Side-chain changes in a minibinder against a Streptomyces restriction endonuclease

The target was a restriction endonuclease from Streptomyces: MRDATGQEAEAEWLRFEKQIAEEARRMYPGARVEHNTHVMGRISRKPRQIDVLVTANVGPHEIMIVIECKWRRRWVDVGVIDGLIGKLEDVGADRGVLFANLIPTEAARLRMENATQPRLDGYVFRLEPRLSRAEAEEIMPEHGLYHFDDDPIPSATEAKLKEAFERLRFDATW

The starting design was a 64-residue minibinder: GYYTFELSPERREALASRLSGSPDREILRVALMRRGDERALLVETRERDRDGKPVEAVHLLRID

Folding the sequences together gives this model.
Amino acid sequence: MRDATGQEAEAEWLRFEKQIAEEARRMYPGARVEHNTHVMGRISRKPRQIDVLVTANVGPHEIMIVIECKWRRRWVDVGVIDGLIGKLEDVGADRGVLFANLIPTEAARLRMENATQPRLDGYVFRLEPRLSRAEAEEIMPEHGLYHFDDDPIPSATEAKLKEAFERLRFDATW
Amino acid sequence: GYYTFELSPERREALASRLSGSPDREILRVALMRRGDERALLVETRERDRDGKPVEAVHLLRID
Repeated sequence: MRDATGQEAEAEWLRFEKQIAEEARRMYPGARVEHNTHVMGRISRKPRQIDVLVTANVGPHEIMIVIECKWRRRWVDVGVIDGLIGKLEDVGADRGVLFANLIPTEAARLRMENATQPRLDGYVFRLEPRLSRAEAEEIMPEHGLYHFDDDPIPSATEAKLKEAFERLRFDATW
Repeated sequence: GYYTFELSPERREALASRLSGSPDREILRVALMRRGDERALLVETRERDRDGKPVEAVHLLRID
């Protein structure tokens, strides 16, 4: 998916998907994890694109978890959830997982929480963009990257950073 | 190193649009941080968590 800036938005959403695929490999050891694959829709009779597909066996039974990644500029709304649920049903997923960069609307959250066929888990995956030097200088052109001093990070700020990392398994590490 | 600075409203909105989490957030503070050879912007916000509850959050944007 691309936005008005094309290249940068494509890089961010692709980076987002790749990081989630990497995390899925850690989360589901021993499972087969495929990024950007297709599964035949058993109802639609059309191939359905899947962002991250996790398959594994529990005894003779293959379990399919479909992971969808939503990198957006706006809230995750109920329409996004409805569309995902429809896809999950079409491919016969045992469970759905949604990772998004932005929080859902209340309606989307409730729709997701009350989904049962299949169940759908939602997470905010915090992957902040990396800034080029030029982008950083645009944000702060008057001071430049050379106007640093040796002041330490305030203790209260450092505590907030530590709390943020401990709260979510998917937080980026600095 | 830790250096806070003020942003114009236009720059605040541009920065806010790039952060994860809640889109209706308020930027409280922006700082340039340095740890060793790495630089980053630390952005403190007032926003909502995934349950819609008000929180103060911290965002870290690494600078290449």

The site combined nonpolar and charged surfaces. In the starting model, binder L32, L41 and I63 covered a patch formed by target L131, I139, M140 and L145, while binder M33, R35 and L60 lay against target W174. The binder's C-terminal end ran alongside target E128 to L131.

All structures and outcomes were computed rather than measured, with binding judged by how a structure prediction model scored each interface. Each candidate was made from, and compared with, the best design so far, called the parent sequence. Changes always refer to the binder.

Candidate 1, L19D+R34Q, was predicted to diminish binding greatly. Binder L19, in a loop, had only grazed target L102 and E128, while binder R34 in strand 1 had rested on target F148. The variant could not be docked with confidence, so neither change could be singled out.

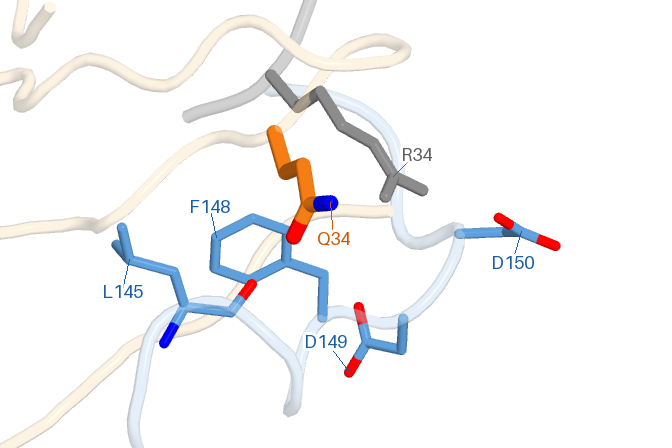
R34Q, with the variant laid onto the parent's pose, showing the old side chain in gray, the new one in orange and target L145, F148, D149 and D150 in blue. Dashes in these pictures mark polar contacts in a single prediction; the text counts only contacts that most of the models share.

Candidate 2, R39Y, was inferior by the score. Binder R39 in strand 2 had sat near target R133, so tyrosine removed a possible repulsion between positive charges. Yet no reliable pose emerged, and the contacts did not explain the loss.

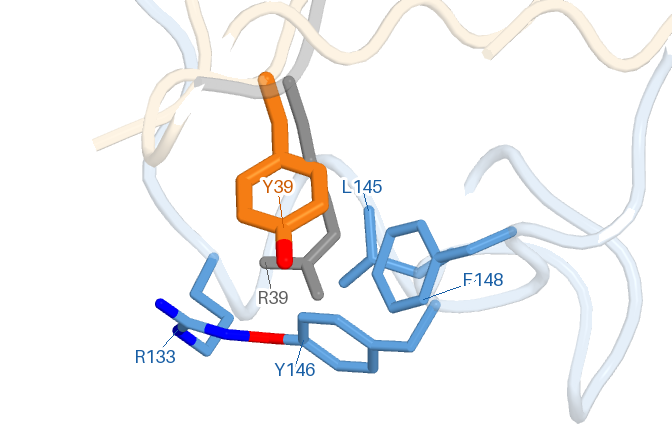
R39Y beside target R133, L145, Y146 and F148.

Candidate 3, R35K+D64E, was computed to be unfavorable. Binder R35 had leaned on target W174, and the binder's terminal D64 had made a salt bridge to target R130 and a backbone hydrogen bond to target L131. Both changes preserved charge, but the pose became uncertain, suggesting that side-chain shape or reach also mattered.

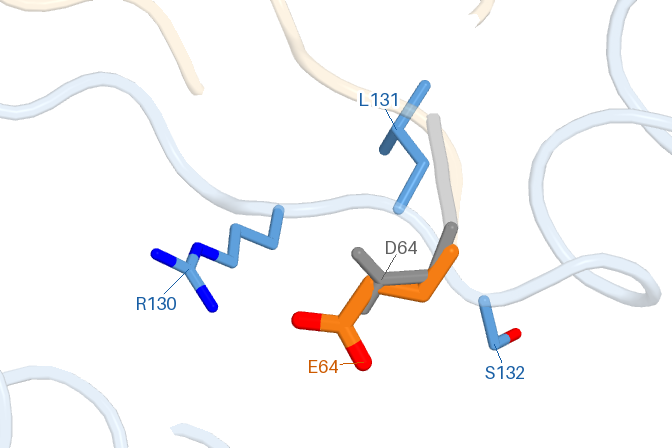
D64E beside target R130, L131 and S132.

Candidate 4, L15F+S20E, was predicted to destabilize the complex. In a shifted pose, phenylalanine in helix 1 met target I139 more fully than leucine had. Glutamate kept the serine's backbone hydrogen bond to target E128, but replaced its side-chain bond with a like-charge encounter. That repulsion, along with backbone bonds lost at binder Y2 and G21, may have outweighed the added packing.

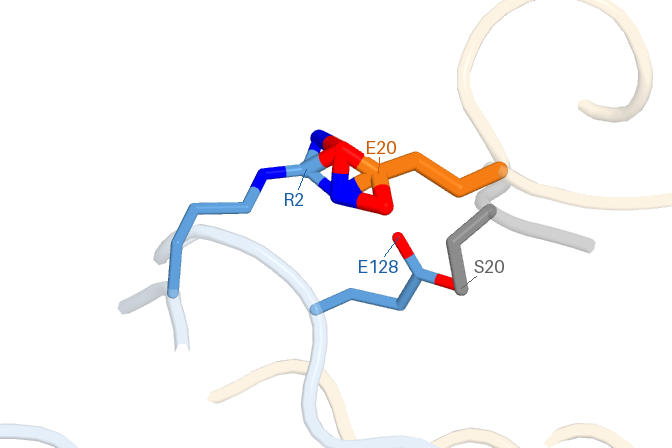
S20E near target R2 and E128, with the old binder laid onto the new pose.

Candidate 5, G1Y+L19K, was far inferior by the score. Binder G1 had shared a backbone hydrogen bond with target D151, and the variant had no dependable pose. Either charge at binder position 19 had now accompanied a large loss, though never as a lone change.

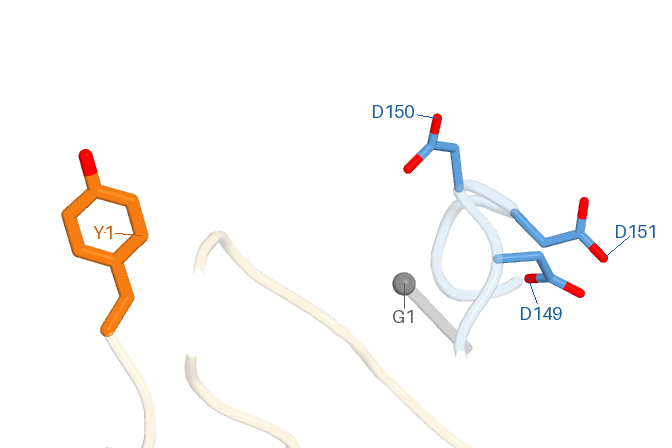
G1Y near target D149, D150 and D151, with the variant laid onto the parent's pose.

Candidate 6, R35N+L60Q, was computed to be highly unfavorable. Both original side chains had pressed against target W174. Polar amides would probably cover an indole ring less well than leucine or the long stem of arginine, although the modelled complex was too uncertain to confirm this.

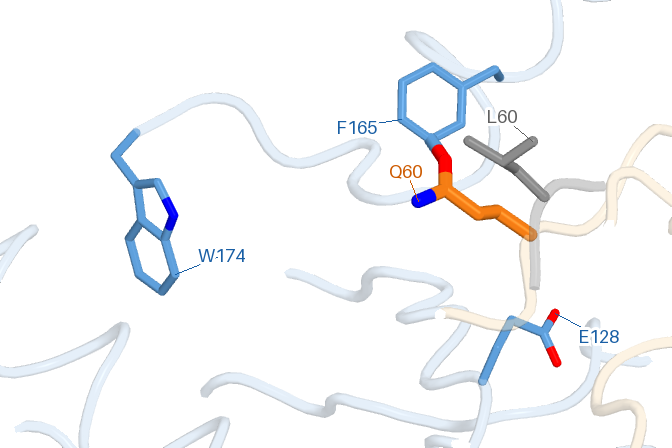
L60Q with target E128, F165 and W174.

Candidate 7, R35I+R39V, was predicted to diminish binding. The binder arginines beside target W174 and R133 gave way to branched, nonpolar residues. These generally suit a strand, but here they yielded no convincing pose, leaving the cause open.

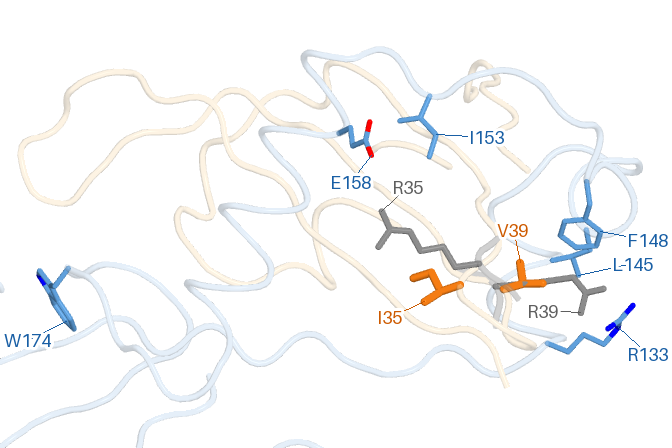
R35I+R39V with nearby target residues, including R133, F148 and W174.

Candidate 8, Y2L+V58Y, was inferior to the parent sequence by the score. Binder Y2 had lain on target I153 and P154, and binder V58 in strand 3 on target K160 and L161. Removing one ring or making room for another could have spoiled the fit, but there was no trustworthy structure to show which.

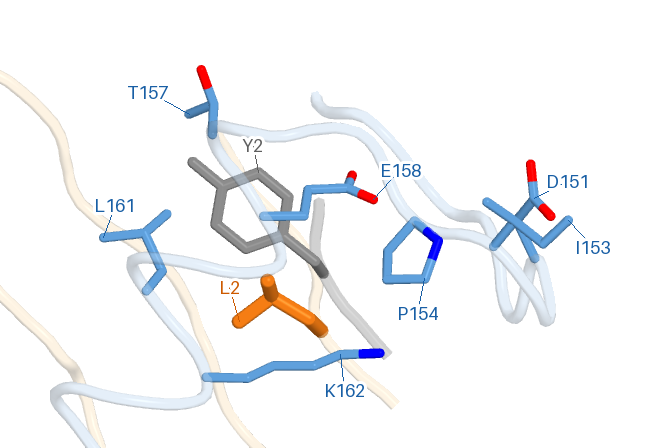
Y2L with nearby target residues, including D151, I153 and P154.

Candidate 9, L32M+L60H, was predicted to destabilize the complex severely. Binder L32 had contacted target M140 and L145, and binder L60 target W174. The new placement was unresolved. Together with candidate 6, this hinted that position 60 preferred a nonpolar side chain, though neither candidate isolated it.

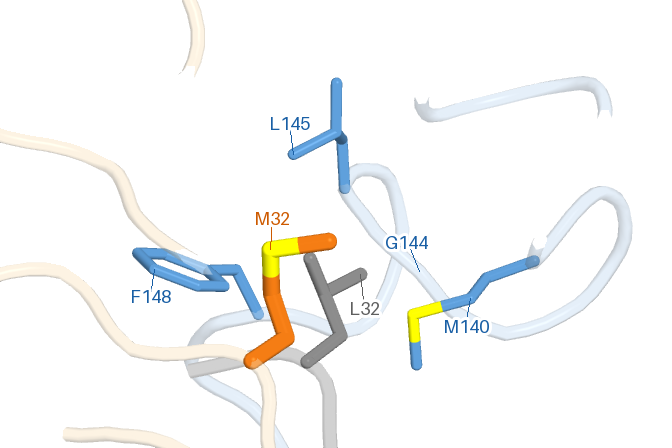
L32M with target M140, G144, L145 and F148.

Candidate 10, E56P, was predicted to boost binding and became the parent sequence. The glutamate in strand 3 had formed a salt bridge with target K160, whereas proline only brushed target V124. The pose shifted: binder Y2 lost its hold on target D151, I153 and P154, binder R11 gained contacts with target M140 and the E137 backbone, and binder R18 reached target L131. Proline restricts the backbone, so the benefit plausibly came from reseating the binder more than from any contact of its own.

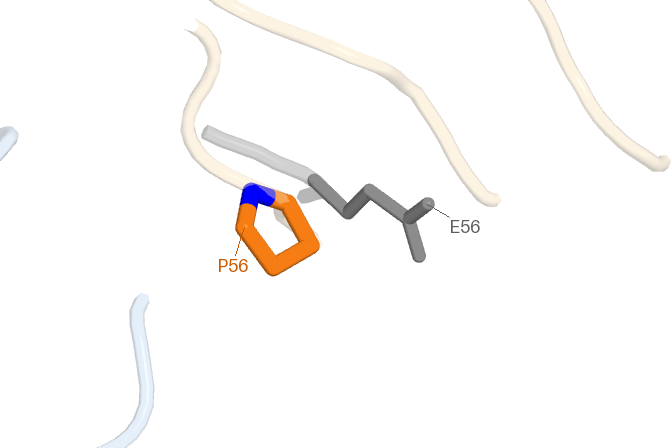
E56P, with the old binder laid onto the new pose and no target residue close enough to draw.

Candidate 11, Y3G+R62V, was computed to be favorable, and both changes were carried forward. Glycine gave up most of the tyrosine's contact with target F148. Binder R62 had hydrogen-bonded to target Q19 but sat near the positive target residues R15 and R130. Valine lost that bond while retaining the packing on target R130 and the backbone bond to target L131. Relief of repulsion was a likely explanation, although a contribution from Y3G could not be excluded.

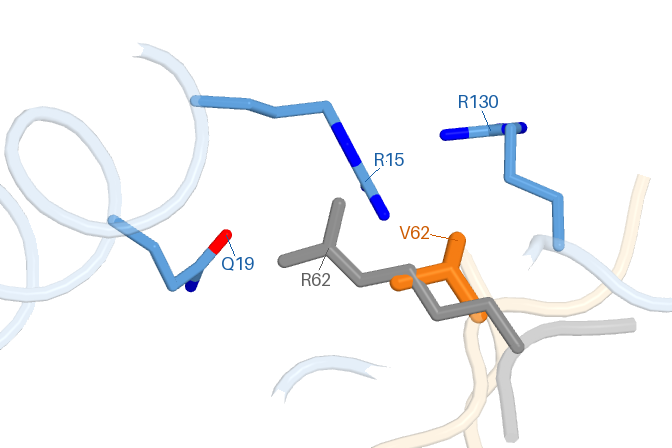
R62V beside target R15, Q19 and R130.

Candidate 12, D49Y, was inferior by the score. The aspartate in strand 2 had formed a salt bridge with target R109. Tyrosine instead spread over target P104, T105, E106 and R109, while binder K53 came near that same arginine. The broader contact apparently did not repay the loss of a complementary charge.

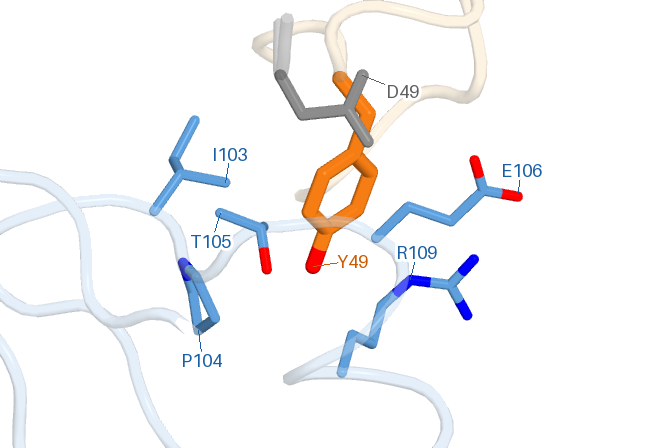
D49Y with target I103, P104, T105, E106 and R109.

Candidate 13, L41P, was predicted to diminish binding sharply. Leucine in strand 2 had touched both target I139 and M140, but proline reached only M140. The pose moved, and binder R11 also lost contact with target I139. Poorer coverage of this nonpolar patch probably contributed, and proline, which lacks a backbone NH, may also have disturbed the binder's sheet here.

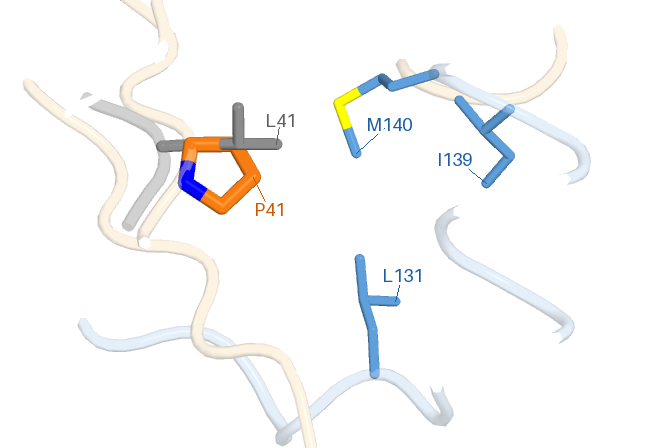
L41P with target L131, I139 and M140.

Candidate 14, T4F+R11Y, was about level by the score and was not kept. Binder T4 had skimmed target F148, and phenylalanine found no consistent partner. In helix 1, tyrosine gave up the arginine's hydrogen bonds to the backbone of target E137, E138 and M140, and lay against target I139 and P141. Ring packing may have compensated for the lost bonds.

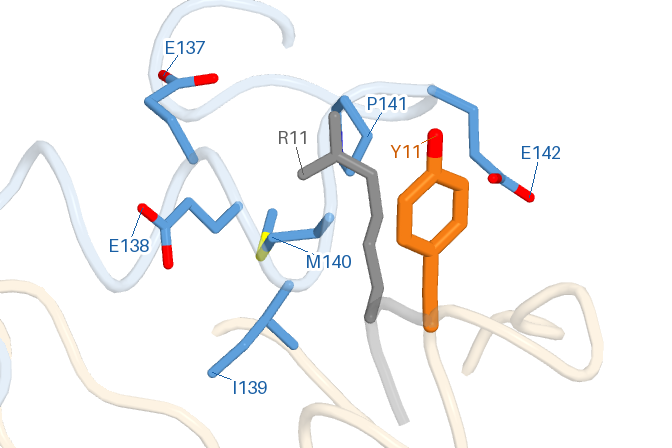
R11Y alongside target E137 through E142.

Candidate 15, R34E+E47Q, was computed to be unfavorable. Binder position 34 lost its light touch on target F148. At binder position 47, glutamine still met target I103 but could not keep the salt bridge to target R126. That charge pair was the most visible loss, though the charge reversal at 34 might also have mattered.

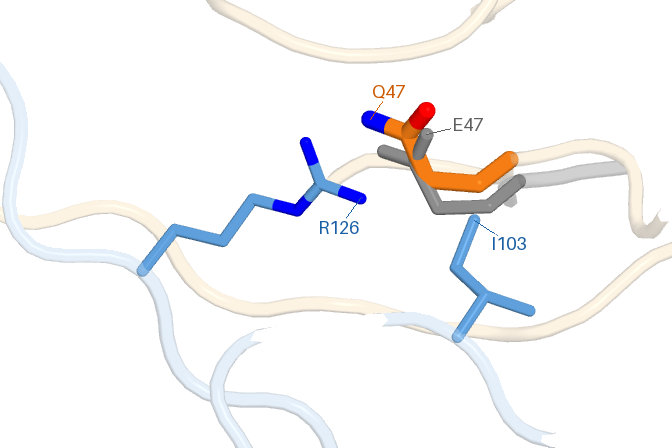
E47Q beside target I103 and R126.

Candidate 16, R39P+V58T, was predicted to stabilize the complex and became the parent sequence. Binder R39 had by then no lasting target contact, whereas proline settled against target F148. Threonine kept the valine's backbone bonds to target V124 and R126 and its contact with target F125, and added packing and a hydrogen bond to target K160. Binder M33 and R34 also gained contacts around target I153 to A156. Either change could have helped, proline by covering an aromatic ring or threonine by adding a hydroxyl to a valine-like shape.

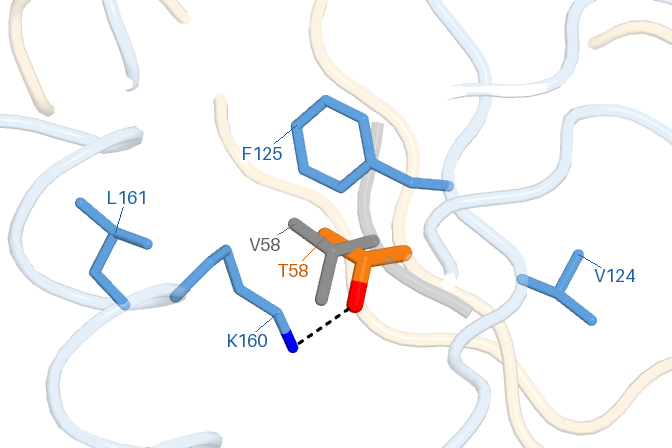
V58T with target V124, F125, K160 and L161.

Candidate 17, L19G+M33Q, was computed to be strongly unfavorable. Binder M33 had rested on target P154 and A156, a nonpolar surface probably less suited to glutamine. Binder L19 had scarcely reached target E128, so any importance it had might have lain in shaping its own loop. No credible pose was available to separate these possibilities.

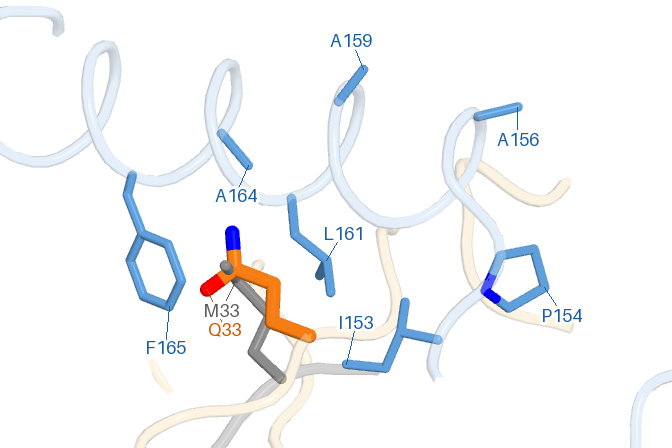
M33Q with nearby target residues, including I153, P154 and A156.

Candidate 18, M33V+L41S, was predicted to diminish binding. Valine retained the methionine's contact with target A156 but not P154, and serine retained the leucine's contact with target M140 but not I139. Both shorter side chains seemed to leave nonpolar surface uncovered, as proline had at position 41.

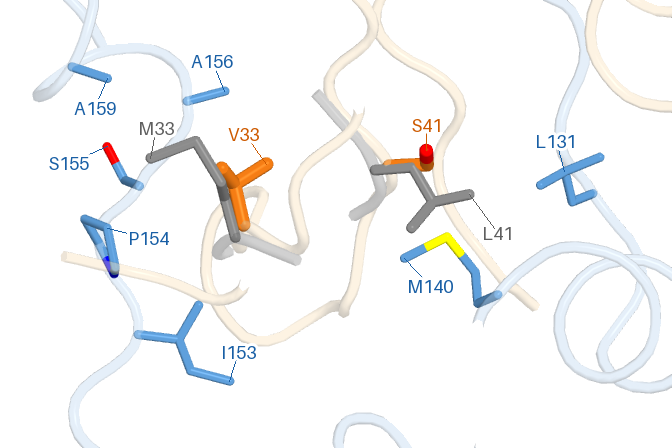
M33V+L41S with nearby target residues, including M140, P154 and A156.

The best design overall was candidate 16, which carried Y3G+R39P+E56P+V58T+R62V. It was far superior to the starting design by the score, and its interface was predicted with confidence.

Its sequence was: GYGTFELSPERREALASRLSGSPDREILRVALMRRGDEPALLVETRERDRDGKPVPATHLLVID

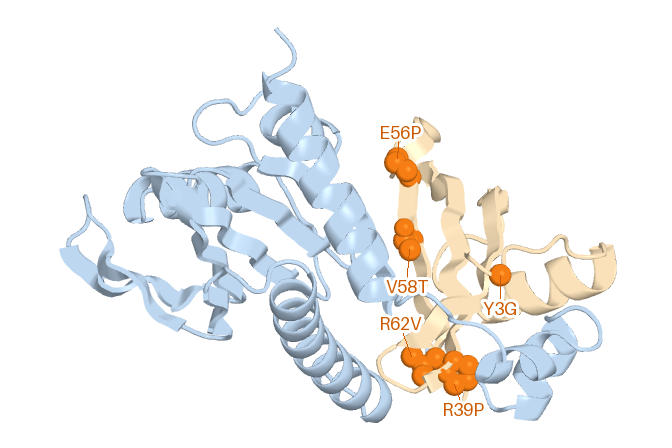
The whole final complex, with the target in pale blue, the binder in pale orange and the side chains that differ from the start as orange spheres.

Taken together, the predictions favored a binder whose strand 3 and tail paired with the target backbone from V124 to L131, through binder T58, L60, V62 and D64. The preferred version had proline at 56, a small hydrogen-bonding side chain at 58 for target K160, leucine at 60 for target F125 and L127, and an uncharged residue at 62 beside target R130. Of these, only the proline was tested alone.

They also favored nonpolar side chains that reached the target's hydrophobic patches: binder L41 on target I139 and M140, binder L32 and P39 on target F148, and binder M33 on target P154 and A156. Around these, acidic binder E47 and D49 complemented target R126 and R109, and binder S20 hydrogen-bonded to target E128. Binder position 11 appeared to accept either arginine or tyrosine.

The clearest things to avoid, by these predictions, were proline at binder position 41 and trading the acid at 49 for tyrosine. Paired changes argued more tentatively against replacing binder L19, neutralizing binder E47, placing an acid beside target E128, or putting shorter or more polar side chains at binder positions 33, 41 and 60.